A nanobody against aminodeoxychorismate lyase

The binder covers a largely nonpolar surface of aminodeoxychorismate lyase from Clostridiales bacterium GWB2_37_7, formed by two helices and their neighbouring loops. The target sequence may represent one domain of the enzyme, and the binder is a 112-residue nanobody (VHH). Structures and outcomes here are all computed, with binding judged from models of the complex and never measured.

Target sequence: MTLDQVVILASIIEREAKWDKDRKTISAVFHNRLKKNMKLESCATVQYLLKDQKPDLTYEDLKVDSPYNTYMYAGLPIGPISSPGAKSIEAALYPDDVDYLFFFVSKDGSHIFSRTYEEHLNAQNKLK

Starting nanobody: EVQLVESGGGLVQAGGSLRLSCVASGIIDPDGFMAWYRQPPGNERDWVATILGDETRAADSVKGRFTVSRDNAKNTLYLQMNSLEPEDTATYYCWDLKHQIWGQGTLVTVSS

The two are predicted to dock like this:
């Protein structure tokens, strides 16, 4: 990864992680998606475009045509979306060695990770 | 044991320049990831600029005005700050990823 890519990824991790303990695992999800040429689908990148922090993004919000919108384009956004903290930079460089591809925040505020879309949907139905 | 010590802060008028230094005691990775952060009064620590190997990147708010560099022979990371503005007023911190350490900071005050 280039230095620009590290800073951009760290800026996304900074906005997605609620807890320090999850930064490296969230980073692993994004690294795995990048390796598979999957869209990152980070709500934080769309919230950056809208200049507010909606708790629930609408379908129209996700369709904003911008190089920052990770629901529209695969890969990293064109630039950083926040000021990345040192722990987020560390996580961007040294992700956990796991094969997760999905995560969400449960009702209790914890991050829940999954390997497949089906596991992700099942976990959301139980814990979201 | 590695320690980082920042210096070069002080009071400067808007439009002025300062050069901050961060000297490492002990061996640091000459190609390693190091960064400058700043903490404005009453605010959180913000990223300013990074260096990894020979590559550098600065935050958009300081791009074109601040330049990070290092002198591995002196174990020193530099931040050249030009065209200073009052909003650049902050305590500036050096950070080294490998050892996960911060310096104690150096205060920069930019007067209008």
């Amino acid at each position: 990864m280039t230095l620009d890519q590290v800073v951009i990824l760290a800026s996304i991790i900074e906005r997605e992680a609620k807890w320090d303990k999850d930064r490296k695992t969230i980073s692993a999800v994004f690294h795995n998606r990048l390796k598979k040429n999957m869209k990152l689908e980070s709500c934080a990148t769309v919230q950056y475009l809208l200049k507010d922090q909606k708790p629930d993004l609408t379908y129209e919000d996700l369709k904003v045509d911008s190089p920052y919108n990770t629901y529209m384009y695969a890969g990293l956004p064109i630039g950083p979306i926040s000021s990345p903290g040192a722990k987020s930079i560390e996580a961007a460089l040294y992700p956990d060695d796991v094969d997760y591809l999905f995560f969400f925040v449960s009702k209790d505020g914890s991050h829940i990770f999954s390997r497949t879309y089906e596991e992700h949907l099942n976990a959301q139905n139980k814990l979201k | 044991e590695v320690q980082l010590v920042e210096s070069g802060g002080g009071l400067v008028q808007a439009g002025g320049s300062l050069r901050l230094s961060c000297v490492a005691s002990g061996i640091i990775d000459p190609d390693g990831f190091m960064a400058w952060y700043r903490q404005p009064p009453g605010n959180e620590r913000d990223w300013v600029a990074t260096i990894l190997g020979d590559e550098t990147r600065a935050a958009d708010s300081v791009k074109g005005r601040f330049t990070v560099s290092r002198d591995n022979a002196k174990n020193t990371l530099y931040l050249q700050m030009n065209s200073l503005e009052p909003e650049d007023t902050a305590t500036y911190y050096c950070w080294d990823l490998k050892h996960q350490i911060w310096g104690q900071g150096t205060l920069v005050t930019v007067s209008s």

Numbering runs sequentially along each chain, with no antibody scheme. One target helix supplies Leu3, Asp4, Val6 and Val7, and the other Ala86, Ile89, Glu90 and Leu93. A loop containing Ser83, Pro84 and Gly85 leads into the second.

At the start, the binder's CDR2 gathers around target Leu3, its CDR3 lies along the second helix, and Phe33 of CDR1 spans both helices. Framework residues Tyr37, Trp47 and Trp102 cover the loop and nearby helix residues. In each round, a script mutates the best binder so far, the incumbent, and the variant is compared with it.

Round 1. The mutations are tryptophan in place of Leu52, glycine in place of Asp54 and leucine in place of His99. Predicted affinity goes up. In CDR2, Leu52 only grazes target Leu3, whereas Trp52 lies against Leu3, Val6 and Leu93. Positions 54 and 99 make no lasting contact before or after. A broad ring covering nonpolar surface is a plausible source of the gain, though no variant isolates it. All three mutations carry forward.

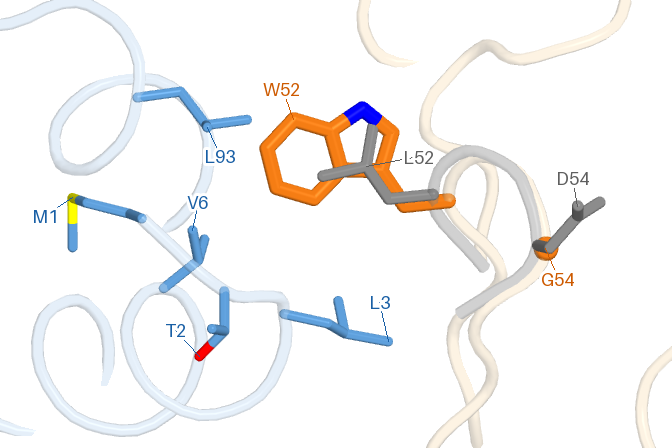
Tryptophan in place of Leu52 and glycine in place of Asp54, near target Leu3, Val6 and Leu93, with old side chains gray, new ones orange and target residues blue. These views use one predicted model apiece and draw its polar contacts as dashes; the description keeps to bonds found in a majority of the models.

Round 2. With tryptophan in place of Phe33, the binder is predicted to bind less tightly. In the incumbent, Phe33 sits among target Leu3, Val6, Ile89 and Leu93. The variant has no reliable docking, so its contacts are unknown, but the larger ring may crowd this patch.

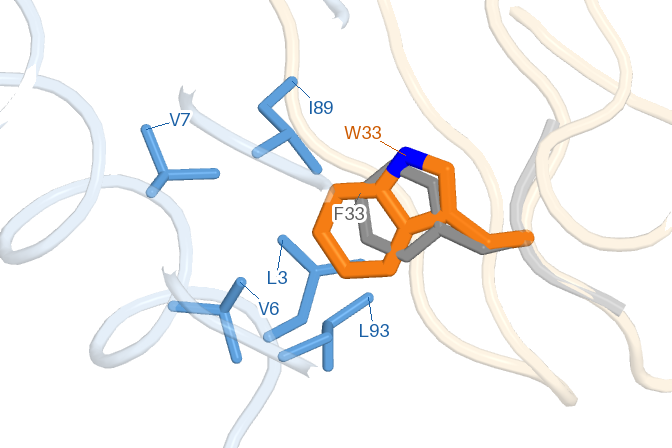
Tryptophan in place of Phe33, with target Leu3, Val6, Val7, Ile89 and Leu93.

Round 3. In this model, valine in place of Phe33 leaves the binder much worse at binding. No dependable arrangement of the complex emerges. Valine is nonpolar but short and branched next to the backbone, so it may not reach the target leucines and isoleucine that the ring touches.

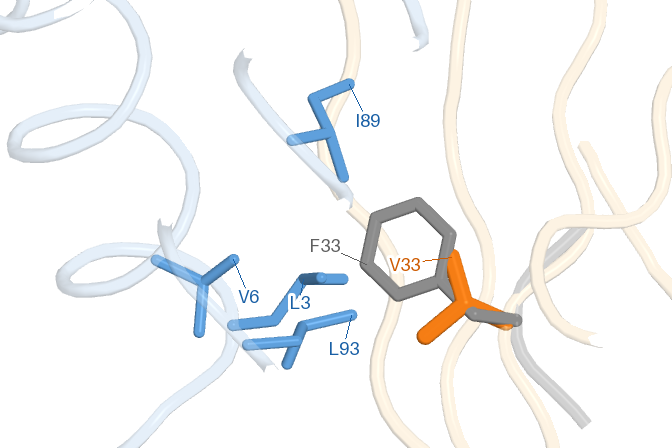
Valine in place of Phe33, with target Leu3, Val6, Ile89 and Leu93.

Round 4. The variant with tyrosine in place of Glu55 is predicted to perform far worse than the incumbent. Glu55, in CDR2, rests against target Leu3 and hydrogen-bonds to its backbone. The variant cannot be placed with confidence. A carboxylate suits the exposed backbone at the start of a helix, and a bulky phenol probably cannot reproduce that geometry.

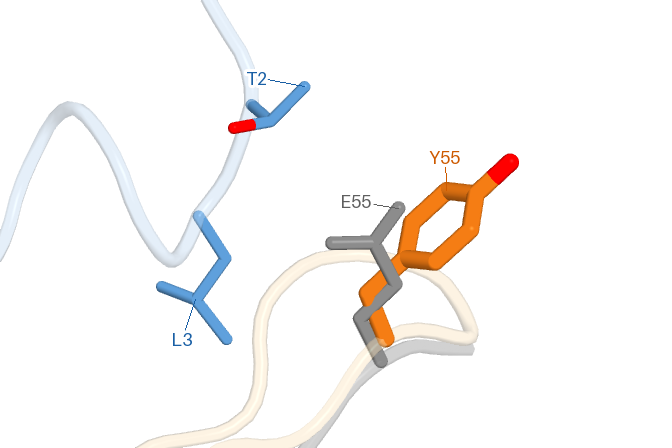
Tyrosine in place of Glu55, with target Thr2 and Leu3.

Round 5. This round puts tyrosine in place of Phe33, aspartate in place of Glu55 and isoleucine in place of Leu97. Computed affinity goes down, and the docking is uncertain. The mutations bring a hydroxyl to a nonpolar patch, shorten the acid that reaches target Leu3, and reshape the CDR3 residue lying against target Glu90, Leu93 and Tyr94. Any of them could be responsible.

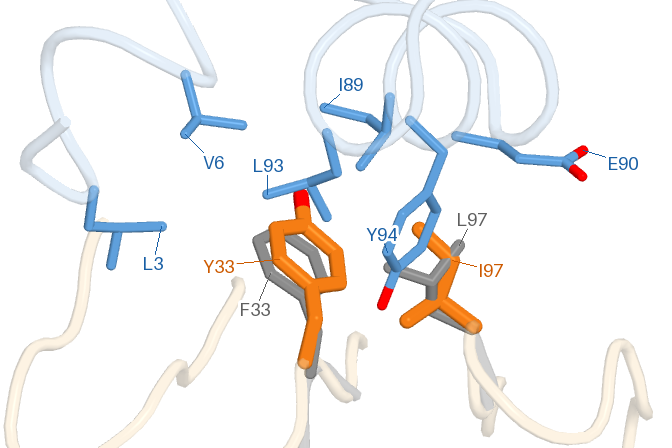
Tyrosine in place of Phe33 and isoleucine in place of Leu97, with target Leu3, Val6, Ile89, Glu90, Leu93 and Tyr94.

Round 6. With serine in place of Arg57, phenylalanine in place of Trp95 and tyrosine in place of Leu97, modelled binding is far weaker. Arg57, in CDR2, touches target Leu3 and Pro80 and forms a salt bridge with Asp4. Trp95, in CDR3, covers target Ala86 and Ile89. Both helices' partners change at once, and without a trustworthy complex the effects cannot be separated.

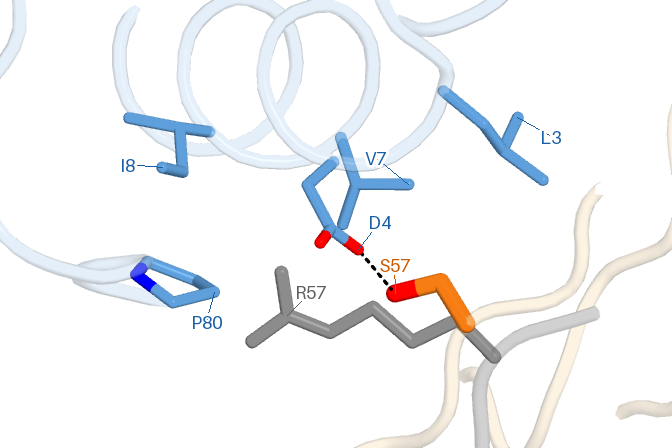
Serine in place of Arg57, with target Leu3, Asp4, Val7, Ile8 and Pro80.

Round 7. Tryptophan in place of Leu97 leaves the binder much poorer at binding in the model. The variant finds no convincing position on the target. Leucine fits against target Glu90, Leu93 and Tyr94 at the helix end, where a rigid double ring may be too large.

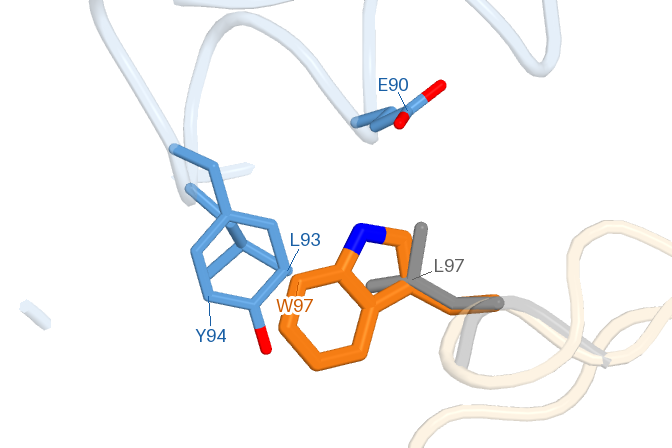
Tryptophan in place of Leu97, overlaid on the earlier design's pose, with target Glu90, Leu93 and Tyr94.

Round 8. The variant with leucine in place of Phe33 is predicted to perform far better than the incumbent. Leu33 keeps the contact with target Ile89 and gives up Leu3, Val6 and Leu93, while binder Thr50 now meets Leu3. The thinner contacts at position 33 do not themselves explain the gain. Leucine may reach further than valine while letting its neighbours settle better than an aromatic ring does. Leu33 carries forward.

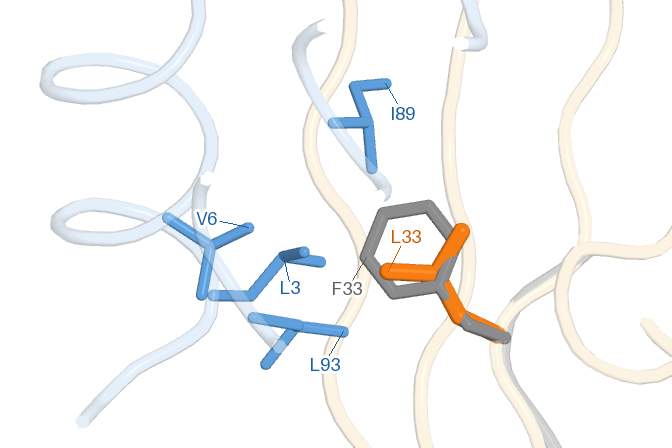
Leucine in place of Phe33, with target Leu3, Val6, Ile89 and Leu93.

Round 9. Next come lysine in place of Thr50, phenylalanine in place of Trp95 and methionine in place of Leu97. Predicted affinity drops sharply, with no settled docking. Lysine brings a charge to where CDR2's Thr50 meets nonpolar target Leu3. The other mutations alter the cover over target Ala86, Ile89, Glu90 and Tyr94, so the cause stays open.

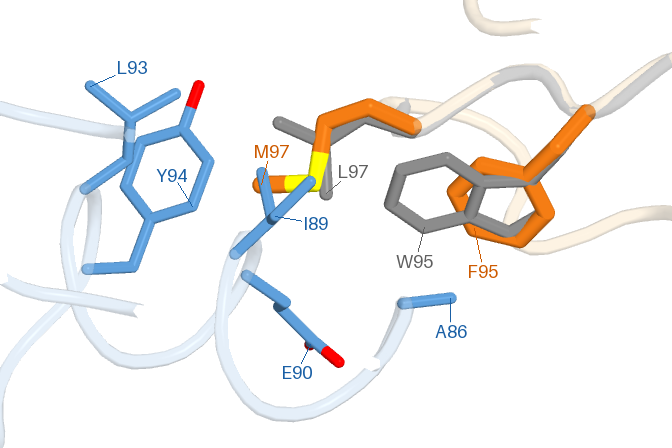
Methionine in place of Leu97 and phenylalanine in place of Trp95, overlaid on the earlier pose, with target Ala86, Ile89, Glu90, Leu93 and Tyr94.

Round 10. With tyrosine in place of Trp52, asparagine in place of Trp95 and threonine in place of Leu97, the binder is expected to bind far less tightly. Trp52 now spans target Thr2, Leu3, Val6 and Leu93. The variant's contacts cannot be read reliably, but each replacement is smaller and more polar, which together may leave too little nonpolar cover.

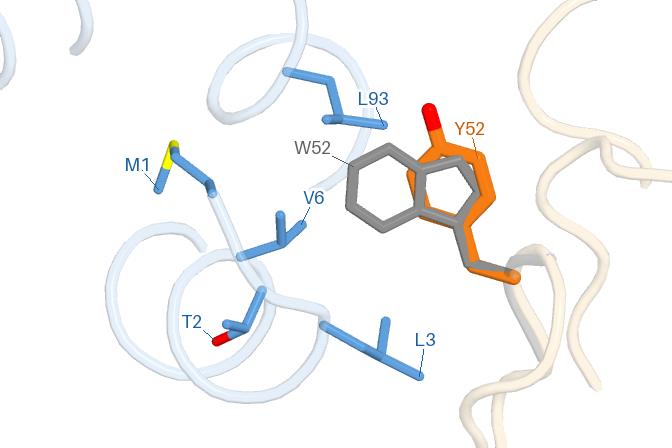
Tyrosine in place of Trp52, overlaid on the earlier pose, with target Met1, Thr2, Leu3, Val6 and Leu93.

Round 11. In this model, serine in place of Thr50, serine in place of Arg57 and aspartate in place of Leu97 leave the binder much worse at binding. Its placement is unresolved. The serines trim side chains touching target Leu3, and aspartate could be repelled by target Glu90, though none is tested alone.

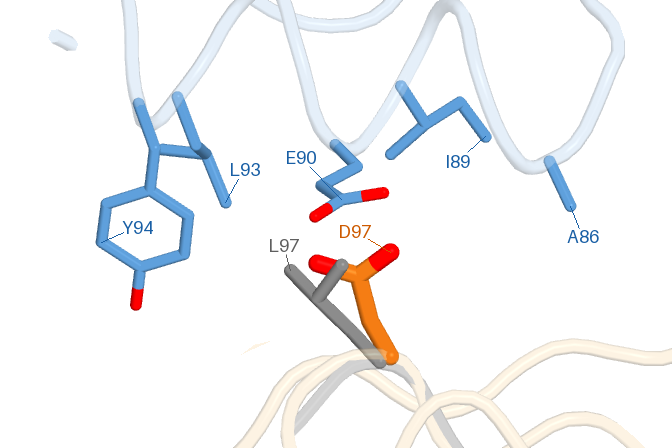
Aspartate in place of Leu97, overlaid on the earlier pose, with target Ala86, Ile89, Glu90, Leu93 and Tyr94.

Round 12. The variant with tyrosine in place of Ile51, leucine in place of Glu55 and tyrosine in place of Leu97 is predicted to fall far below the incumbent. No credible complex results. Ile51, in CDR2, only brushes target Leu3. Leucine's side chain cannot hydrogen-bond to that residue's backbone, and Tyr97 adds bulk beside target Glu90. Any of the three may contribute.

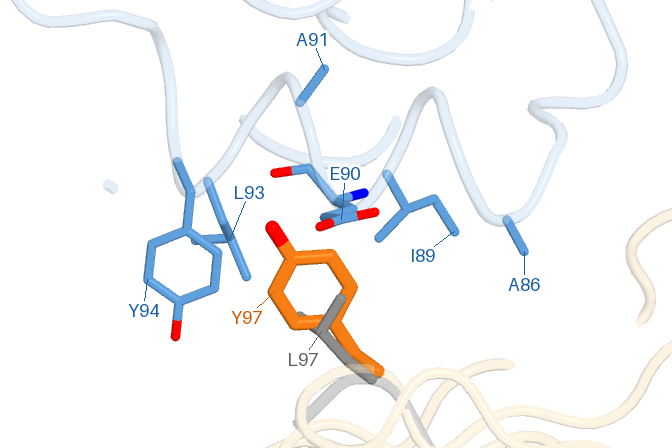
Tyrosine in place of Leu97, overlaid on the earlier pose, with target Ala86, Ile89, Glu90, Leu93 and Tyr94.

Round 13. The single mutation is isoleucine in place of Trp95. Computed affinity falls steeply, and the docking is indeterminate. Tryptophan presents a wide, flat face to target Ala86 and Ile89. Isoleucine is also hydrophobic, which suggests that size and shape matter here too.

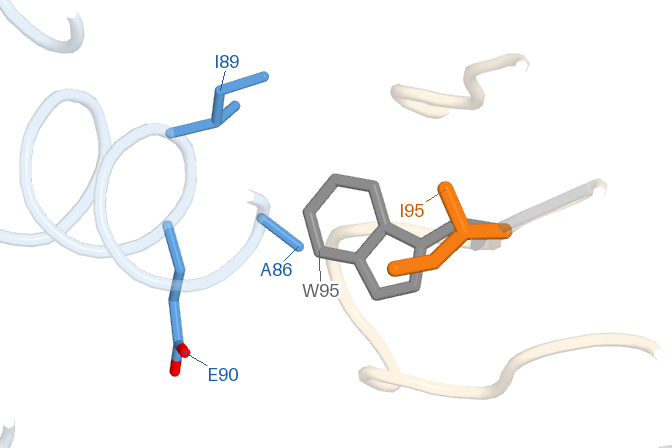
Isoleucine in place of Trp95, overlaid on the earlier pose, with target Ala86, Ile89 and Glu90.

Round 14. With valine in place of Leu33, asparagine in place of Glu55 and leucine in place of Thr56, predicted binding is much looser. The variant has no secure placement. Valine may fall short of target Ile89, echoing round 3, and asparagine is a shorter, neutral partner for the Leu3 backbone. Thr56, in CDR2, hardly meets the target, and its share is unknown.

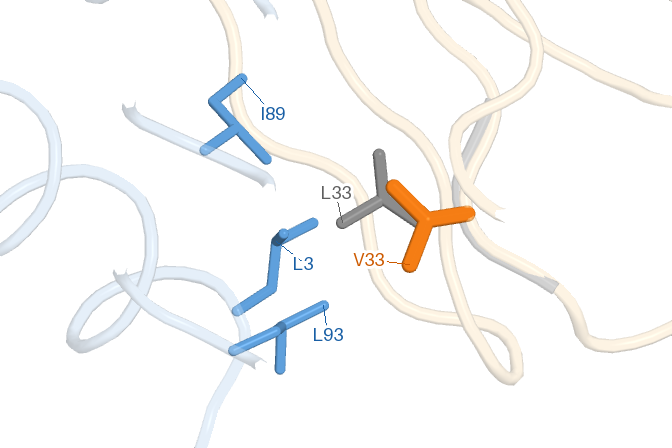
Valine in place of Leu33, overlaid on the earlier pose, with target Leu3, Ile89 and Leu93.

Round 15. Phenylalanine in place of Trp52, histidine in place of Arg57 and phenylalanine in place of Leu97 leave the modelled binder far worse at binding. The complex is again ill defined. The ring over target Leu3 and Leu93 shrinks, while new rings replace the partners of target Asp4 and Glu90. The loss cannot be assigned to one of them.

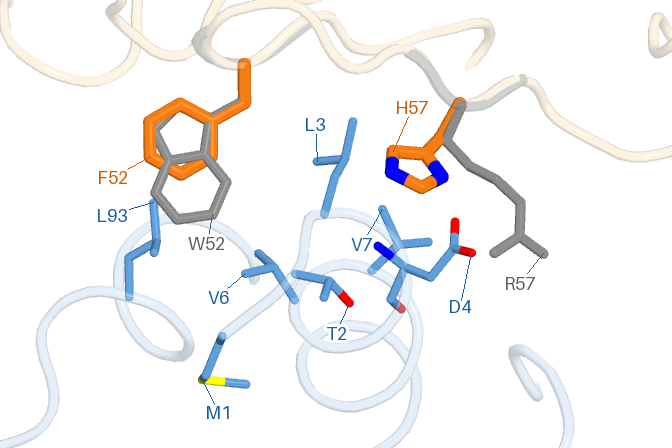
Histidine in place of Arg57 and phenylalanine in place of Trp52, overlaid on the earlier pose, with target Thr2, Leu3, Asp4, Val6 and Leu93.

Round 16. The variant with tyrosine in place of Trp95 is predicted to perform far worse than the incumbent. Tyr95 still touches target Ala86 but loses Ile89, and binder Leu97 parts from target Tyr94. These changes may not explain the whole drop. Together with round 13, the result suggests that the position favors tryptophan's full double ring.

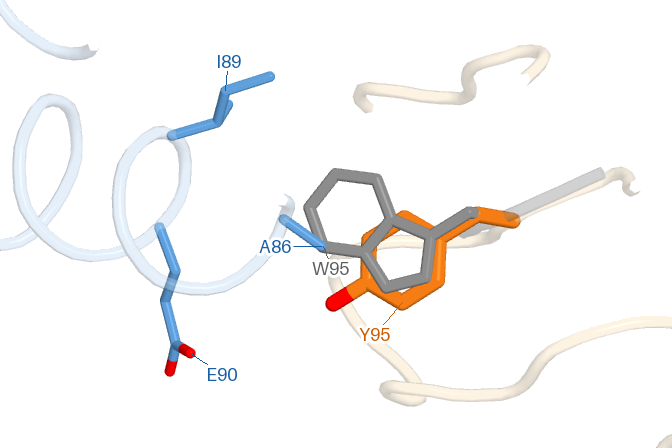
Tyrosine in place of Trp95, with target Ala86, Ile89 and Glu90.

Round 17. The mutation is tryptophan in place of Arg57. Predicted affinity is sharply down, with no reliable docking. Tryptophan cannot form the salt bridge with target Asp4, and its rigid bulk may fit poorly where flexible arginine lies along Leu3 and Pro80. This round cannot distinguish the two explanations.

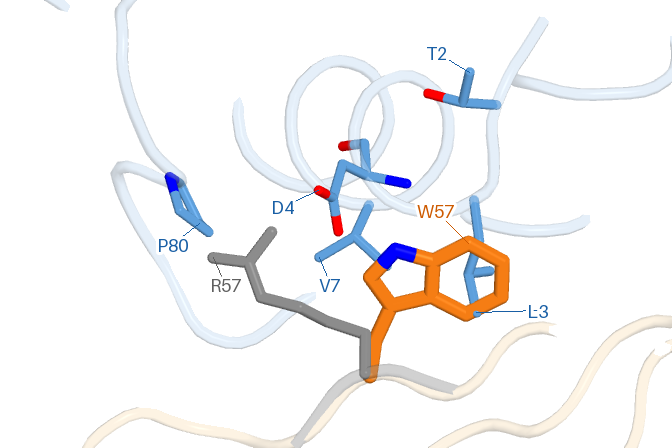
Tryptophan in place of Arg57, overlaid on the earlier pose, with target Leu3, Asp4, Val7 and Pro80.

Round 18. With alanine in place of Arg57, the binder is predicted to bind more tightly. Ala57 keeps the contact with target Leu3 and gives up Pro80 and the Asp4 salt bridge. That bridge thus seems dispensable, pointing to bulk as tryptophan's likelier problem. The contacts do not explain the gain, though alanine may avoid the cost of immobilizing and desolvating a long, charged side chain. Ala57 is kept.

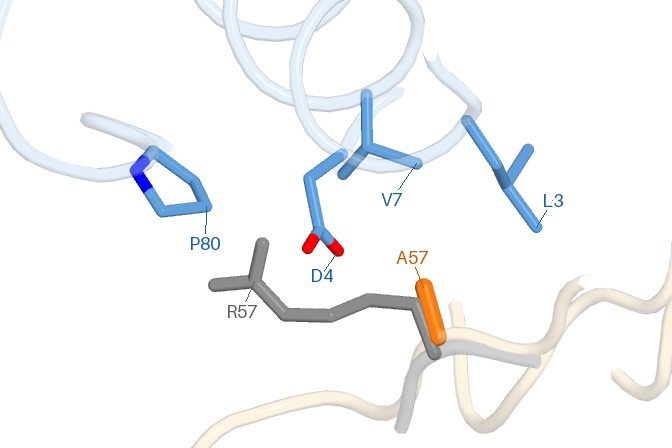
Alanine in place of Arg57, with target Leu3, Asp4, Val7 and Pro80.

The round 18 variant is the best overall, carrying Leu33, Trp52, Gly54, Ala57 and Leu99. It is predicted to bind far better than the start, with moderate confidence in the modelled interface.

Final nanobody: EVQLVESGGGLVQAGGSLRLSCVASGIIDPDGLMAWYRQPPGNERDWVATIWGGETAAADSVKGRFTVSRDNAKNTLYLQMNSLEPEDTATYYCWDLKLQIWGQGTLVTVSS

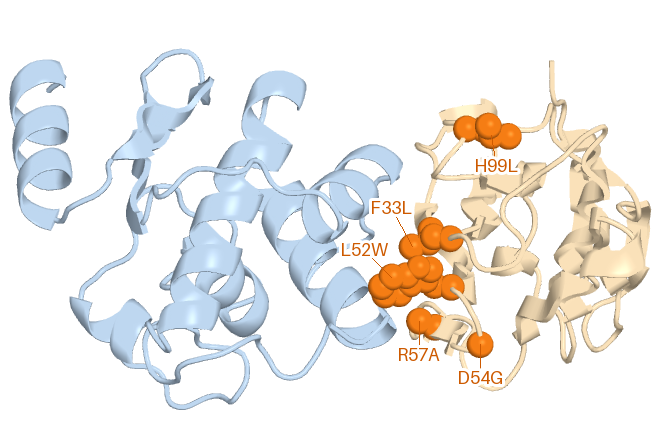
The whole final complex, with the target pale blue, the binder pale orange and side chains that differ from the start as orange spheres.

The predictions favor close nonpolar cover of both target helices, supported by backbone hydrogen bonds. Target Leu3 is the hub, met by binder Thr50, Trp52, Glu55 and Ala57. The best design has a broad ring at 52 that also reaches target Leu93, a glutamate at 55 that bonds to the Leu3 backbone, and a small side chain at 57. At 33, facing target Ile89, leucine is preferred to both valine and the aromatics tried.

Along the second helix, the models favor binder Trp95 over target Ala86 and Leu97 against target Glu90. The final design lacks the same Ile89 and Tyr94 contacts lost in round 16, so those alone are a poor guide to fit. In the framework, Tyr37 hydrogen-bonds to the backbone of target Pro84 and Ala86, Trp47 lies against Val7 and Pro84 with a backbone hydrogen bond to Ser83, and Trp102 meets Ala86. These three persist from the start but are never varied.

The single mutations argue against tryptophan at binder positions 33, 57 and 97, valine at 33, tyrosine at 55, and isoleucine or tyrosine at 95. Every variant that alters Glu55, Trp95 or Leu97 is predicted to bind worse, although many change other positions too. Overall, the predictions favor side chains sized to their sites over extra bulk or a salt bridge to target Asp4.